The site on this target, an AtuA-like ferredoxin-fold domain-containing protein, poses a problem of mixed chemistry. Its strands and loops place aromatic and aliphatic side chains beside charges, amides and backbone groups, so a binder has to cover nonpolar surface without stranding polar atoms away from water. All structures and binding effects described here come from computation, and none has been measured.

Target sequence: MGIPVHELAHARAGDKGDTSNIGVFGYDDDSYQILKKELTATHVENELEEIVEGSVTRYDLPQLNGFNFVLEGALAGGVTTSARIDTHGKSLSYALLDIEVDHSYDC

Starting binder, an 89-residue minibinder: PIEEIRKEIIELLERLKPLLKEAGYTEGARLVEEAIELFKRGELKKAFHKVFDVKDRYGEESLYELFDEIFDKFIELAEKLQEEEEANQ

Co-folded model of the target and the binder:
């Protein structure tokens, strides 16, 4: 049973060229540890496969309880007819915040 | 470049404080002062998240660009510190 990232973290978006950078910063140490374990680059890549054509790389920023996710090929063909995600760049941060992660002690 | 980034963060936070006071957010300005003290003590994580709290509570549209500059500099600092740690392996 999962919980959405926005219950554990803030996010902010930035872009450089055709790459998107999304910062994700856990609210506290416990949230950071859950995200470190569960919000892997592979998990993000799988959850956002409909809008990210390239790879996802996660850079850990433990000094801020957070991460920088670099998404290559985002926005290039990310329109889908059924997605709740809009085509503007900041929609990627909203999409990331809706990804569900497993709560390690969740029954 | 790390020392320059540290100086820039302090300068940006010192600019934010009076702007919050001018907007009537005296508690916001006090929290920014606390963030500066935490930052100077090396409590980078606590300072960063306190600034997020200030934006969540007192962030008016006229201040968004300054907040974004501050967050970008904190992230830049964290990236440089992480690079330095990896270079020492």
């Amino acid at each position: 049973m999962g919980i959405p990232v926005h219950e554990l973290a803030h996010a902010r978006a930035g872009d450089k060229g055709d790459t998107s950078n999304i910062g994700v910063f856990g609210y506290d140490d416990d949230s950071y540890q859950i995200l470190k374990k569960e919000l892997t680059a592979t998990h993000v890549e799988n959850e956002l496969e409909e809008i990210v054509e390239g790879s996802v790389t996660r850079y850990d920023l433990p000094q801020l309880n957070g991460f920088n996710f670099v998404l290559e090929g985002a926005l290039a063909g990310g329109v889908t007819t059924s997605a709740r995600i809009d085509t503007h760049g900041k929609s990627l941060s909203y999409a990331l915040l809706d990804i569900e992660v497993d709560h390690s002690y969740d029954c | 470049p790390i020392e320059e980034i540290r100086k820039e963060i302090i300068e940006l936070l010192e600019r934010l404080k009076p702007l919050l006071k001018e907007a009537g957010y005296t508690e916001g300005a006090r929290l920014v002062e606390e963030a500066i003290e935490l930052f100077k003590r090396g409590e980078l994580k606590k300072a960063f998240h306190k600034v997020f709290d200030v934006k969540d509570r007192y962030g008016e549209e006229s201040l968004y660009e300054l907040f974004d500059e501050i967050f970008d500099k904190f992230i830049e600092l964290a990236e440089k510190l992480q690079e330095e740690e990896e270079a020492n392996q």

The binder meets the site with helices 3 and 4. From helix 3, Phe48 and Phe52 rest on the target's Phe25, while Lys45 forms a salt bridge with the target's Asp29. From helix 4, Asp68 and Asp72 pair with the target's Arg12, and Ala78, Leu81 and Gln82 line the target loop from Leu61 to Leu64. Each round alters the binder and compares the result with the parent sequence, the best design up to that point.

Round 1 makes the substitution Y64W in helix 4, and predicted binding is essentially unchanged. Neither the binder's tyrosine nor the larger tryptophan keeps a steady contact with the target, so the extra aromatic surface seems to go unused. The parent sequence stays.

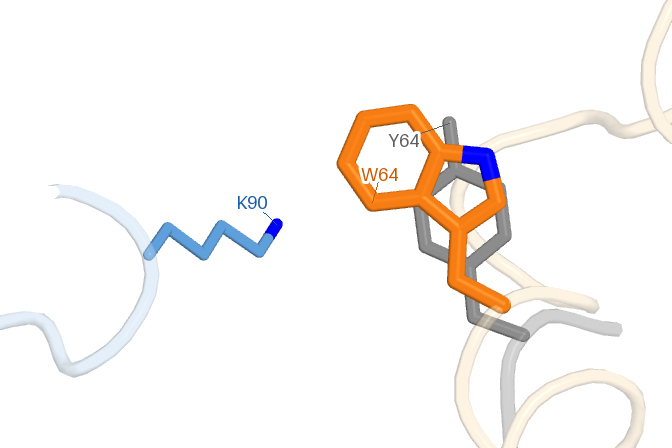
Y64W near the target's Lys90, with the old side chain in gray, the new one in orange and target residues in blue. The close-ups each come from a single predicted structure, whose polar contacts are dashed; the discussion ignores those that don't recur across predictions.

Round 2 combines F52L in helix 3 with A78G in helix 4, for no appreciable change in predicted binding. The binder's Phe52 lies against the target's His10 and Phe25, whereas leucine keeps only His10. Glycine at 78 loosens alanine's contact with the target's Leu61 and Leu64. Meanwhile the binder's Glu79 reaches Leu61 and its Glu85 hydrogen-bonds to the target's Gln63, which may offset these losses. Neither substitution is kept.

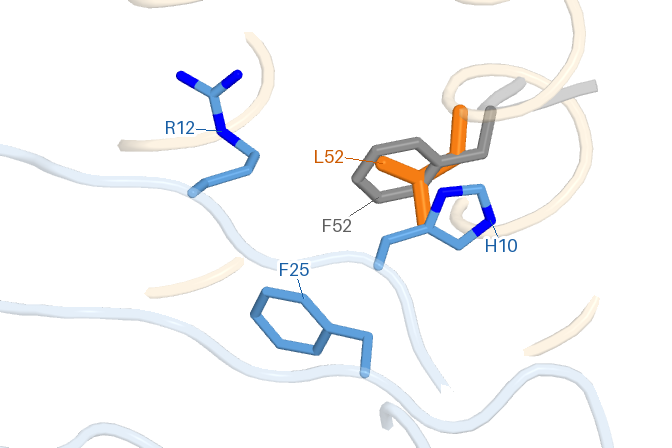
F52L with the target's His10, Arg12 and Phe25.

In round 3, D56N in helix 3 is predicted to leave binding about where it was. The binder's aspartate only grazes the target's His10, while the neutral asparagine forms a hydrogen bond with it. Such a bond may do little more than replace one to water, and the aspartate stays.

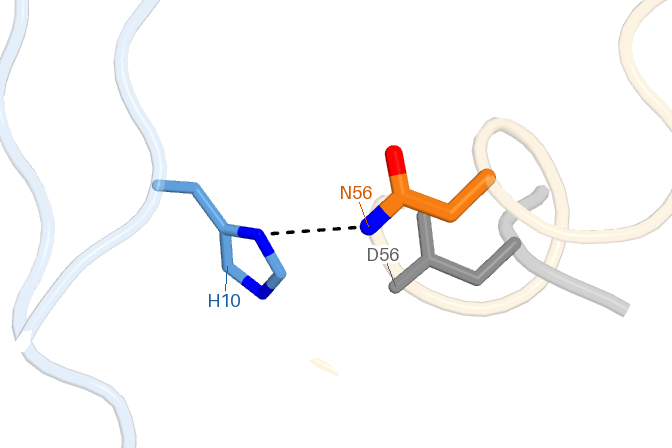
D56N with the target's His10.

Round 4 tries E33Q in helix 2, with no clear effect on predicted binding. Neither glutamate nor glutamine holds a contact with the target, so the lost charge is probably too remote to matter. The substitution is dropped.

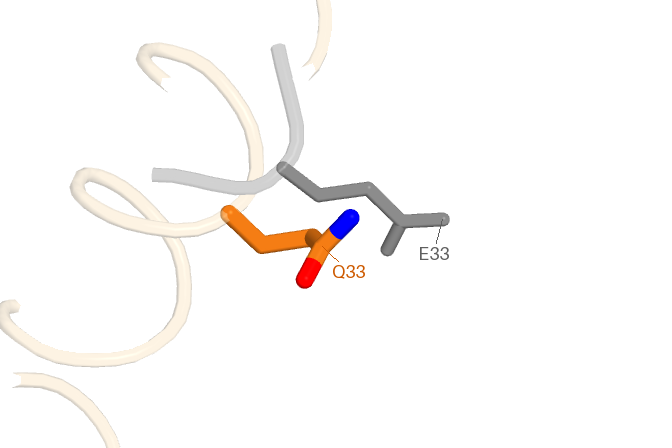
E33Q, with no target residue close enough to be drawn.

L44I, in round 5, also leaves predicted binding level. The binder's Leu44, in helix 3, leans on the target's Leu64. Isoleucine branches closer to the backbone and only brushes Gln63 and Leu64, which suggests that the original contact contributes little. Leucine remains.

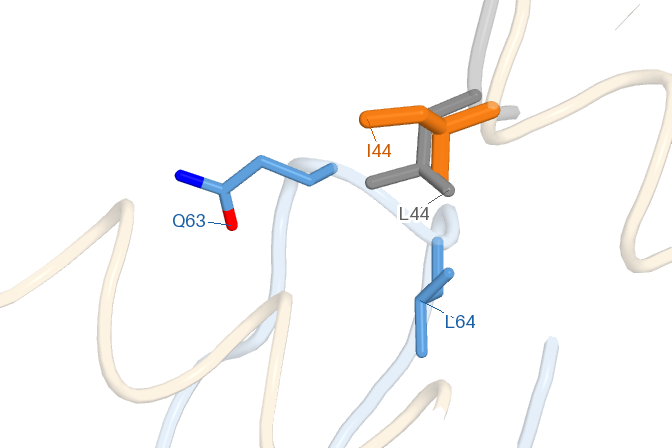
L44I with the target's Gln63 and Leu64.

Round 6 introduces A78W, which is predicted to diminish binding sharply. The binder's alanine sits against the target's Leu61 and Leu64. Tryptophan spreads across Leu61, Pro62, Gln63 and Leu64 and hydrogen-bonds to Gln63, and helix 3 picks up contacts too, but the binder's Gln82 loses its hold on Pro62 and Gln63. A likely reading is that the indole is too bulky for a place where helix and loop approach closely, so that touching more of the target means a poorer fit. Alanine is retained.

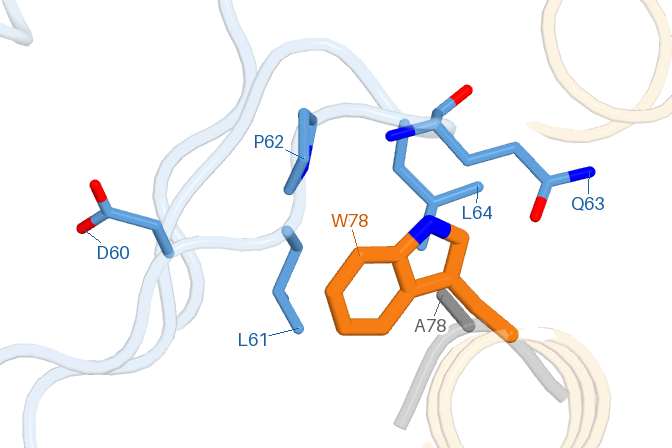
A78W with the target's Asp60, Leu61, Pro62, Gln63 and Leu64.

Round 7 pairs E37N in helix 2 with E79Q in helix 4, and predicted binding holds steady. Binder position 37 has no lasting target contact in either form. Glu79 skims the target's Leu61 and Asn68, while glutamine settles against Leu61, as an uncharged side chain more easily can. That brings no evident benefit, and the parent sequence stands.

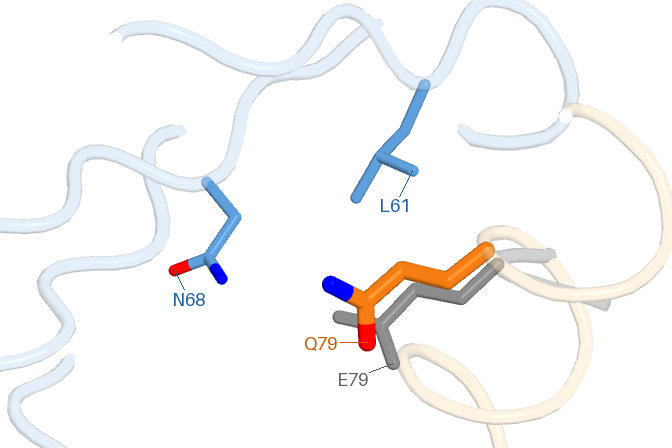
E79Q with the target's Leu61 and Asn68.

In round 8, F52H and D68A together are predicted to make little difference to binding. Histidine at binder position 52 touches and hydrogen-bonds to the target's His10 but gives up Phe25. Alanine at 68 cannot form the salt bridge with the target's Arg12. The binder's Asp72 still pairs with that arginine and may cushion the loss, although opposing effects of the two substitutions cannot be excluded. Neither is carried forward.

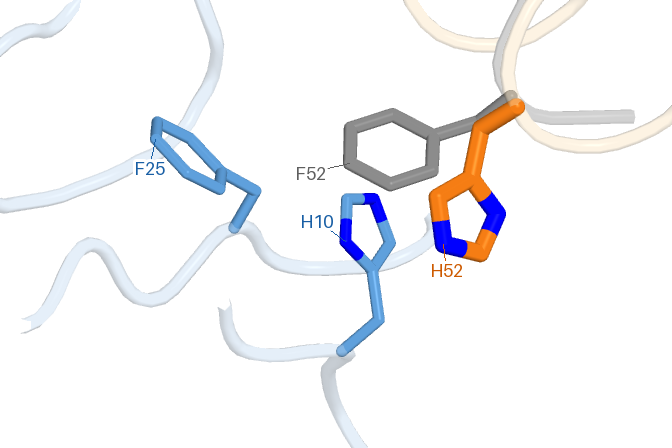
F52H with the target's His10 and Phe25.

Round 9 makes H49M in helix 3, and this is predicted to boost binding. The binder's histidine lies on the target's Phe25 and hydrogen-bonds to the backbone of Leu64. Methionine trades these for contacts with the target's His10 and Tyr27, and the hydrogen bond from the binder's Gln82 to the target's Gln63 also disappears. A flexible, nonpolar thioether chain adapts well to aromatic rings and costs less to take out of water than histidine, which plausibly outweighs the lost bonds. H49M enters the parent sequence.

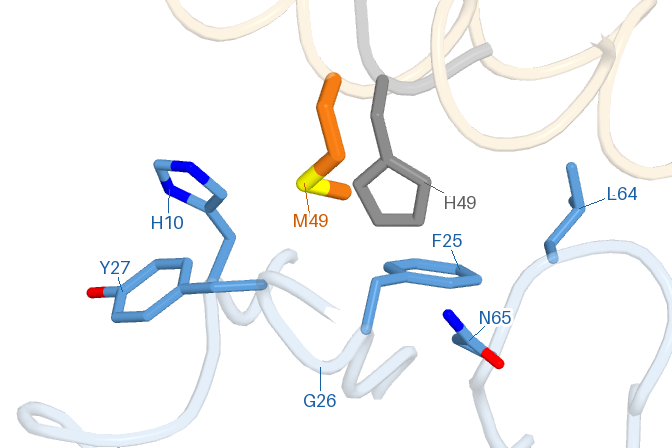
H49M with the target's His10, Phe25, Gly26, Tyr27, Leu64 and Asn65.

With L81Y in round 10, predicted binding stays much the same. Leucine and tyrosine at this helix 4 position both rest against the target's Gln63, and the binder's Gln82 regains its hydrogen bond to that residue. The position appears to have room for a ring without profiting from it, so Leu81 stays.

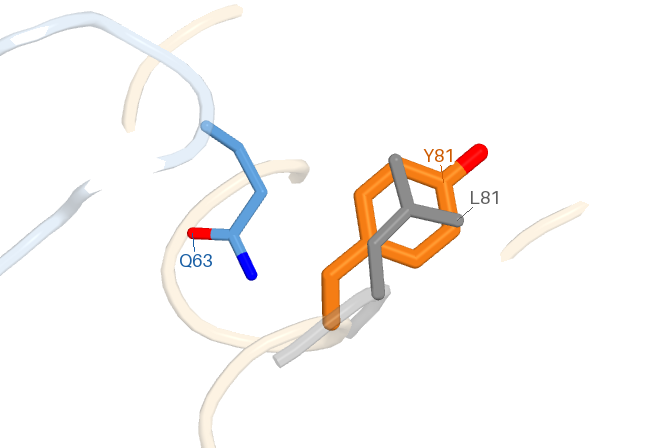
L81Y with the target's Gln63.

Round 11 applies M49L and A78Q, a pair predicted to diminish binding severely. Leucine at 49 loses methionine's fit against the target's His10 and Tyr27, making only glancing contact around Gly26, Tyr27, Leu64 and Asn65. Glutamine at 78 extends over the target's Leu61, Gln63 and Leu64, while the binder's Lys45 and Leu81 lose contacts with that loop. Shorter reach at 49 and crowding at 78 are both plausible causes, the latter echoing A78W, but this round cannot separate them. Both are discarded.

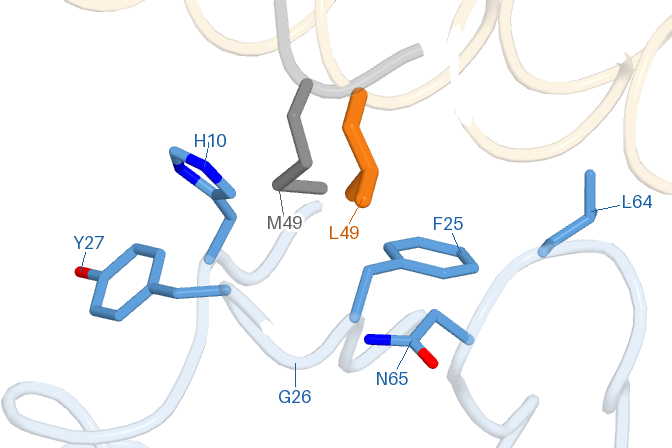
M49L with the target's His10, Phe25, Gly26, Tyr27, Leu64 and Asn65.

Round 12 changes helix 3 with K45H and F48L, which together are predicted to boost binding. Histidine gives up lysine's salt bridge to the target's Asp29 and its contact with Gln63, stays against Leu64 and Asn65, and hydrogen-bonds to the backbone of Gly26. Leucine at 48 covers the target's Phe25 and Leu64, as phenylalanine did, with less bulk. The binder's Leu44 leaves Leu64, but helix 4 gains: Ala78 meets the target's Leu61, Glu79 hydrogen-bonds to Asn68 and Gln82 to Gln63. The more compact pair may let both helices seat better, though neither substitution can be credited alone. Both join the parent sequence.

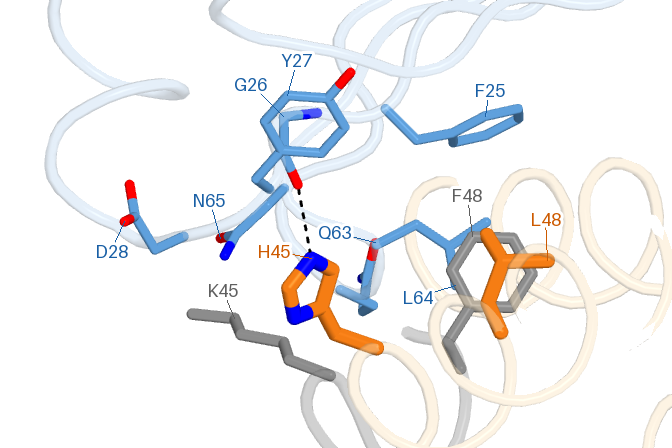
K45H and F48L with the target's Phe25, Gly26, Tyr27, Asp28, Gln63, Leu64 and Asn65.

Round 13 tests A78G with Q82E, and binding is predicted to be roughly unaltered. Glycine again makes only faint contact with the target's Leu61 and Leu64, and the binder's Phe74 slips off Leu64. Glutamate at 82 stays on the target's Pro62 but loses the hydrogen bond to Gln63. As in round 2, position 78 seems to tolerate shrinking far better than growth. The parent sequence is unchanged.

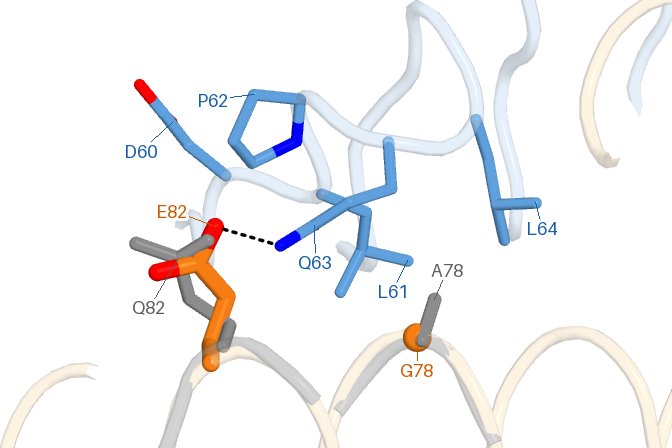
Q82E and A78G with the target's Asp60, Leu61, Pro62, Gln63 and Leu64.

In round 14, H45Y and E79V are predicted to diminish binding. Tyrosine keeps histidine's contacts and extends its backbone hydrogen bonding from the target's Gly26 to Tyr27 and Asp28. Valine cannot make glutamate's hydrogen bond to the target's Asn68 and hardly reaches Leu61. The binder's Met49 also parts from the target's Tyr27, and Leu81 from Gln63. The longer ring may displace its neighbors, or the loss at 79 may be responsible, and the pair is set aside.

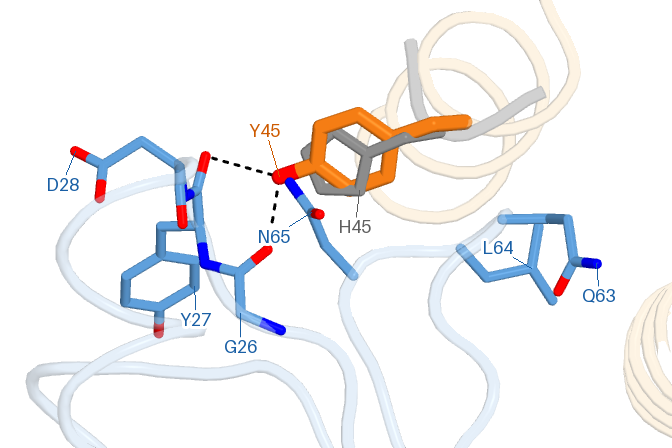
H45Y with the target's Gly26, Tyr27, Asp28, Gln63, Leu64 and Asn65.

Round 15 brings L48E and F52Y, and the predicted effect is diminished binding. Glutamate keeps little of leucine's contact with the target's Phe25 and Leu64, a nonpolar surface ill suited to a carboxylate. Tyrosine at 52 holds His10 but not Phe25. Although some contacts form elsewhere, the binder's Phe74 and Ala78 both come away from the target's Leu64, and Ala78 from Leu61. Either substitution could contribute, and neither is adopted.

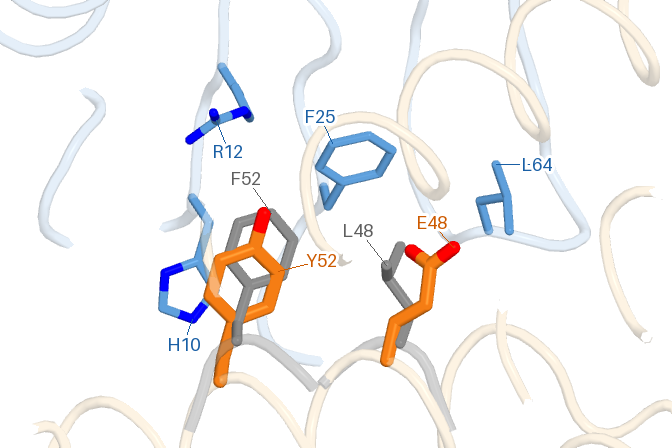
F52Y and L48E with the target's His10, Arg12, Phe25 and Leu64.

Round 16 makes F52Y alone, and it is predicted to diminish binding. Tyrosine again touches the target's His10 without Phe25, and the binder shifts on the site. Despite new contacts elsewhere, its Leu48 and Phe74 leave the target's Leu64, and Ala78 leaves Leu61. Losing Phe25 is unlikely to be the whole reason, since leucine and histidine at 52 also lost it, in paired substitutions on an earlier parent sequence, without a penalty. The added hydroxyl may be hard to accommodate. F52Y is thus sufficient for a decline, which leaves the cost of L48E unresolved. Phe52 stays.

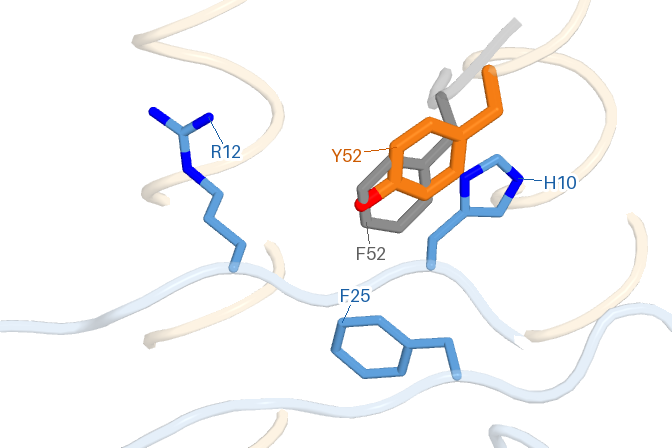
F52Y with the target's His10, Arg12 and Phe25.

The best design overall is the one from round 12, carrying K45H, F48L and H49M. It is predicted to bind far better than the starting binder, and its modelled interface is confident.

Final binder sequence: PIEEIRKEIIELLERLKPLLKEAGYTEGARLVEEAIELFKRGELHKALMKVFDVKDRYGEESLYELFDEIFDKFIELAEKLQEEEEANQ

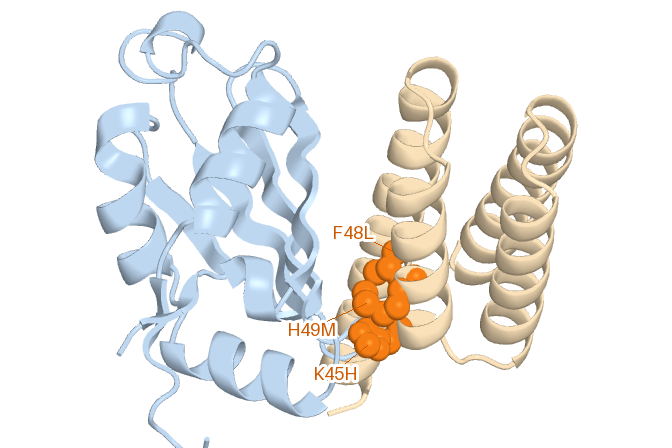
The whole final complex, with the target in pale blue, the binder in pale orange and the side chains that differ from the start as orange spheres.

The predictions favor a close, mostly nonpolar fit over the target's His10, Phe25, Tyr27 and Leu64. On binder helix 3, that means a flexible methionine at 49 reaching His10 and Tyr27, and phenylalanine at 52 spanning His10 and Phe25. It also means histidine at 45, bonded to the Gly26 backbone, together with leucine at 48 on Phe25 and Leu64.

On helix 4, they favor a small residue at 78, alanine or glycine, facing the target's Leu61 and Leu64. The binder's Phe74 and Ile75 extend the nonpolar face, and Phe71, Asp68 and Asp72 surround the target's Arg12, although only Asp68 among these is varied. Glu79 and Gln82 supply hydrogen bonds to the target's Asn68 and Gln63, and the latter bond appears dispensable.

The predictions argue against bulk at 78 and tyrosine at 52, and more tentatively against leucine at 49, glutamate at 48, and tyrosine at 45 combined with valine at 79. Added hydrogen bonds alone bring no reliable predicted gain here, and substitutions away from the interface bring none that is evident.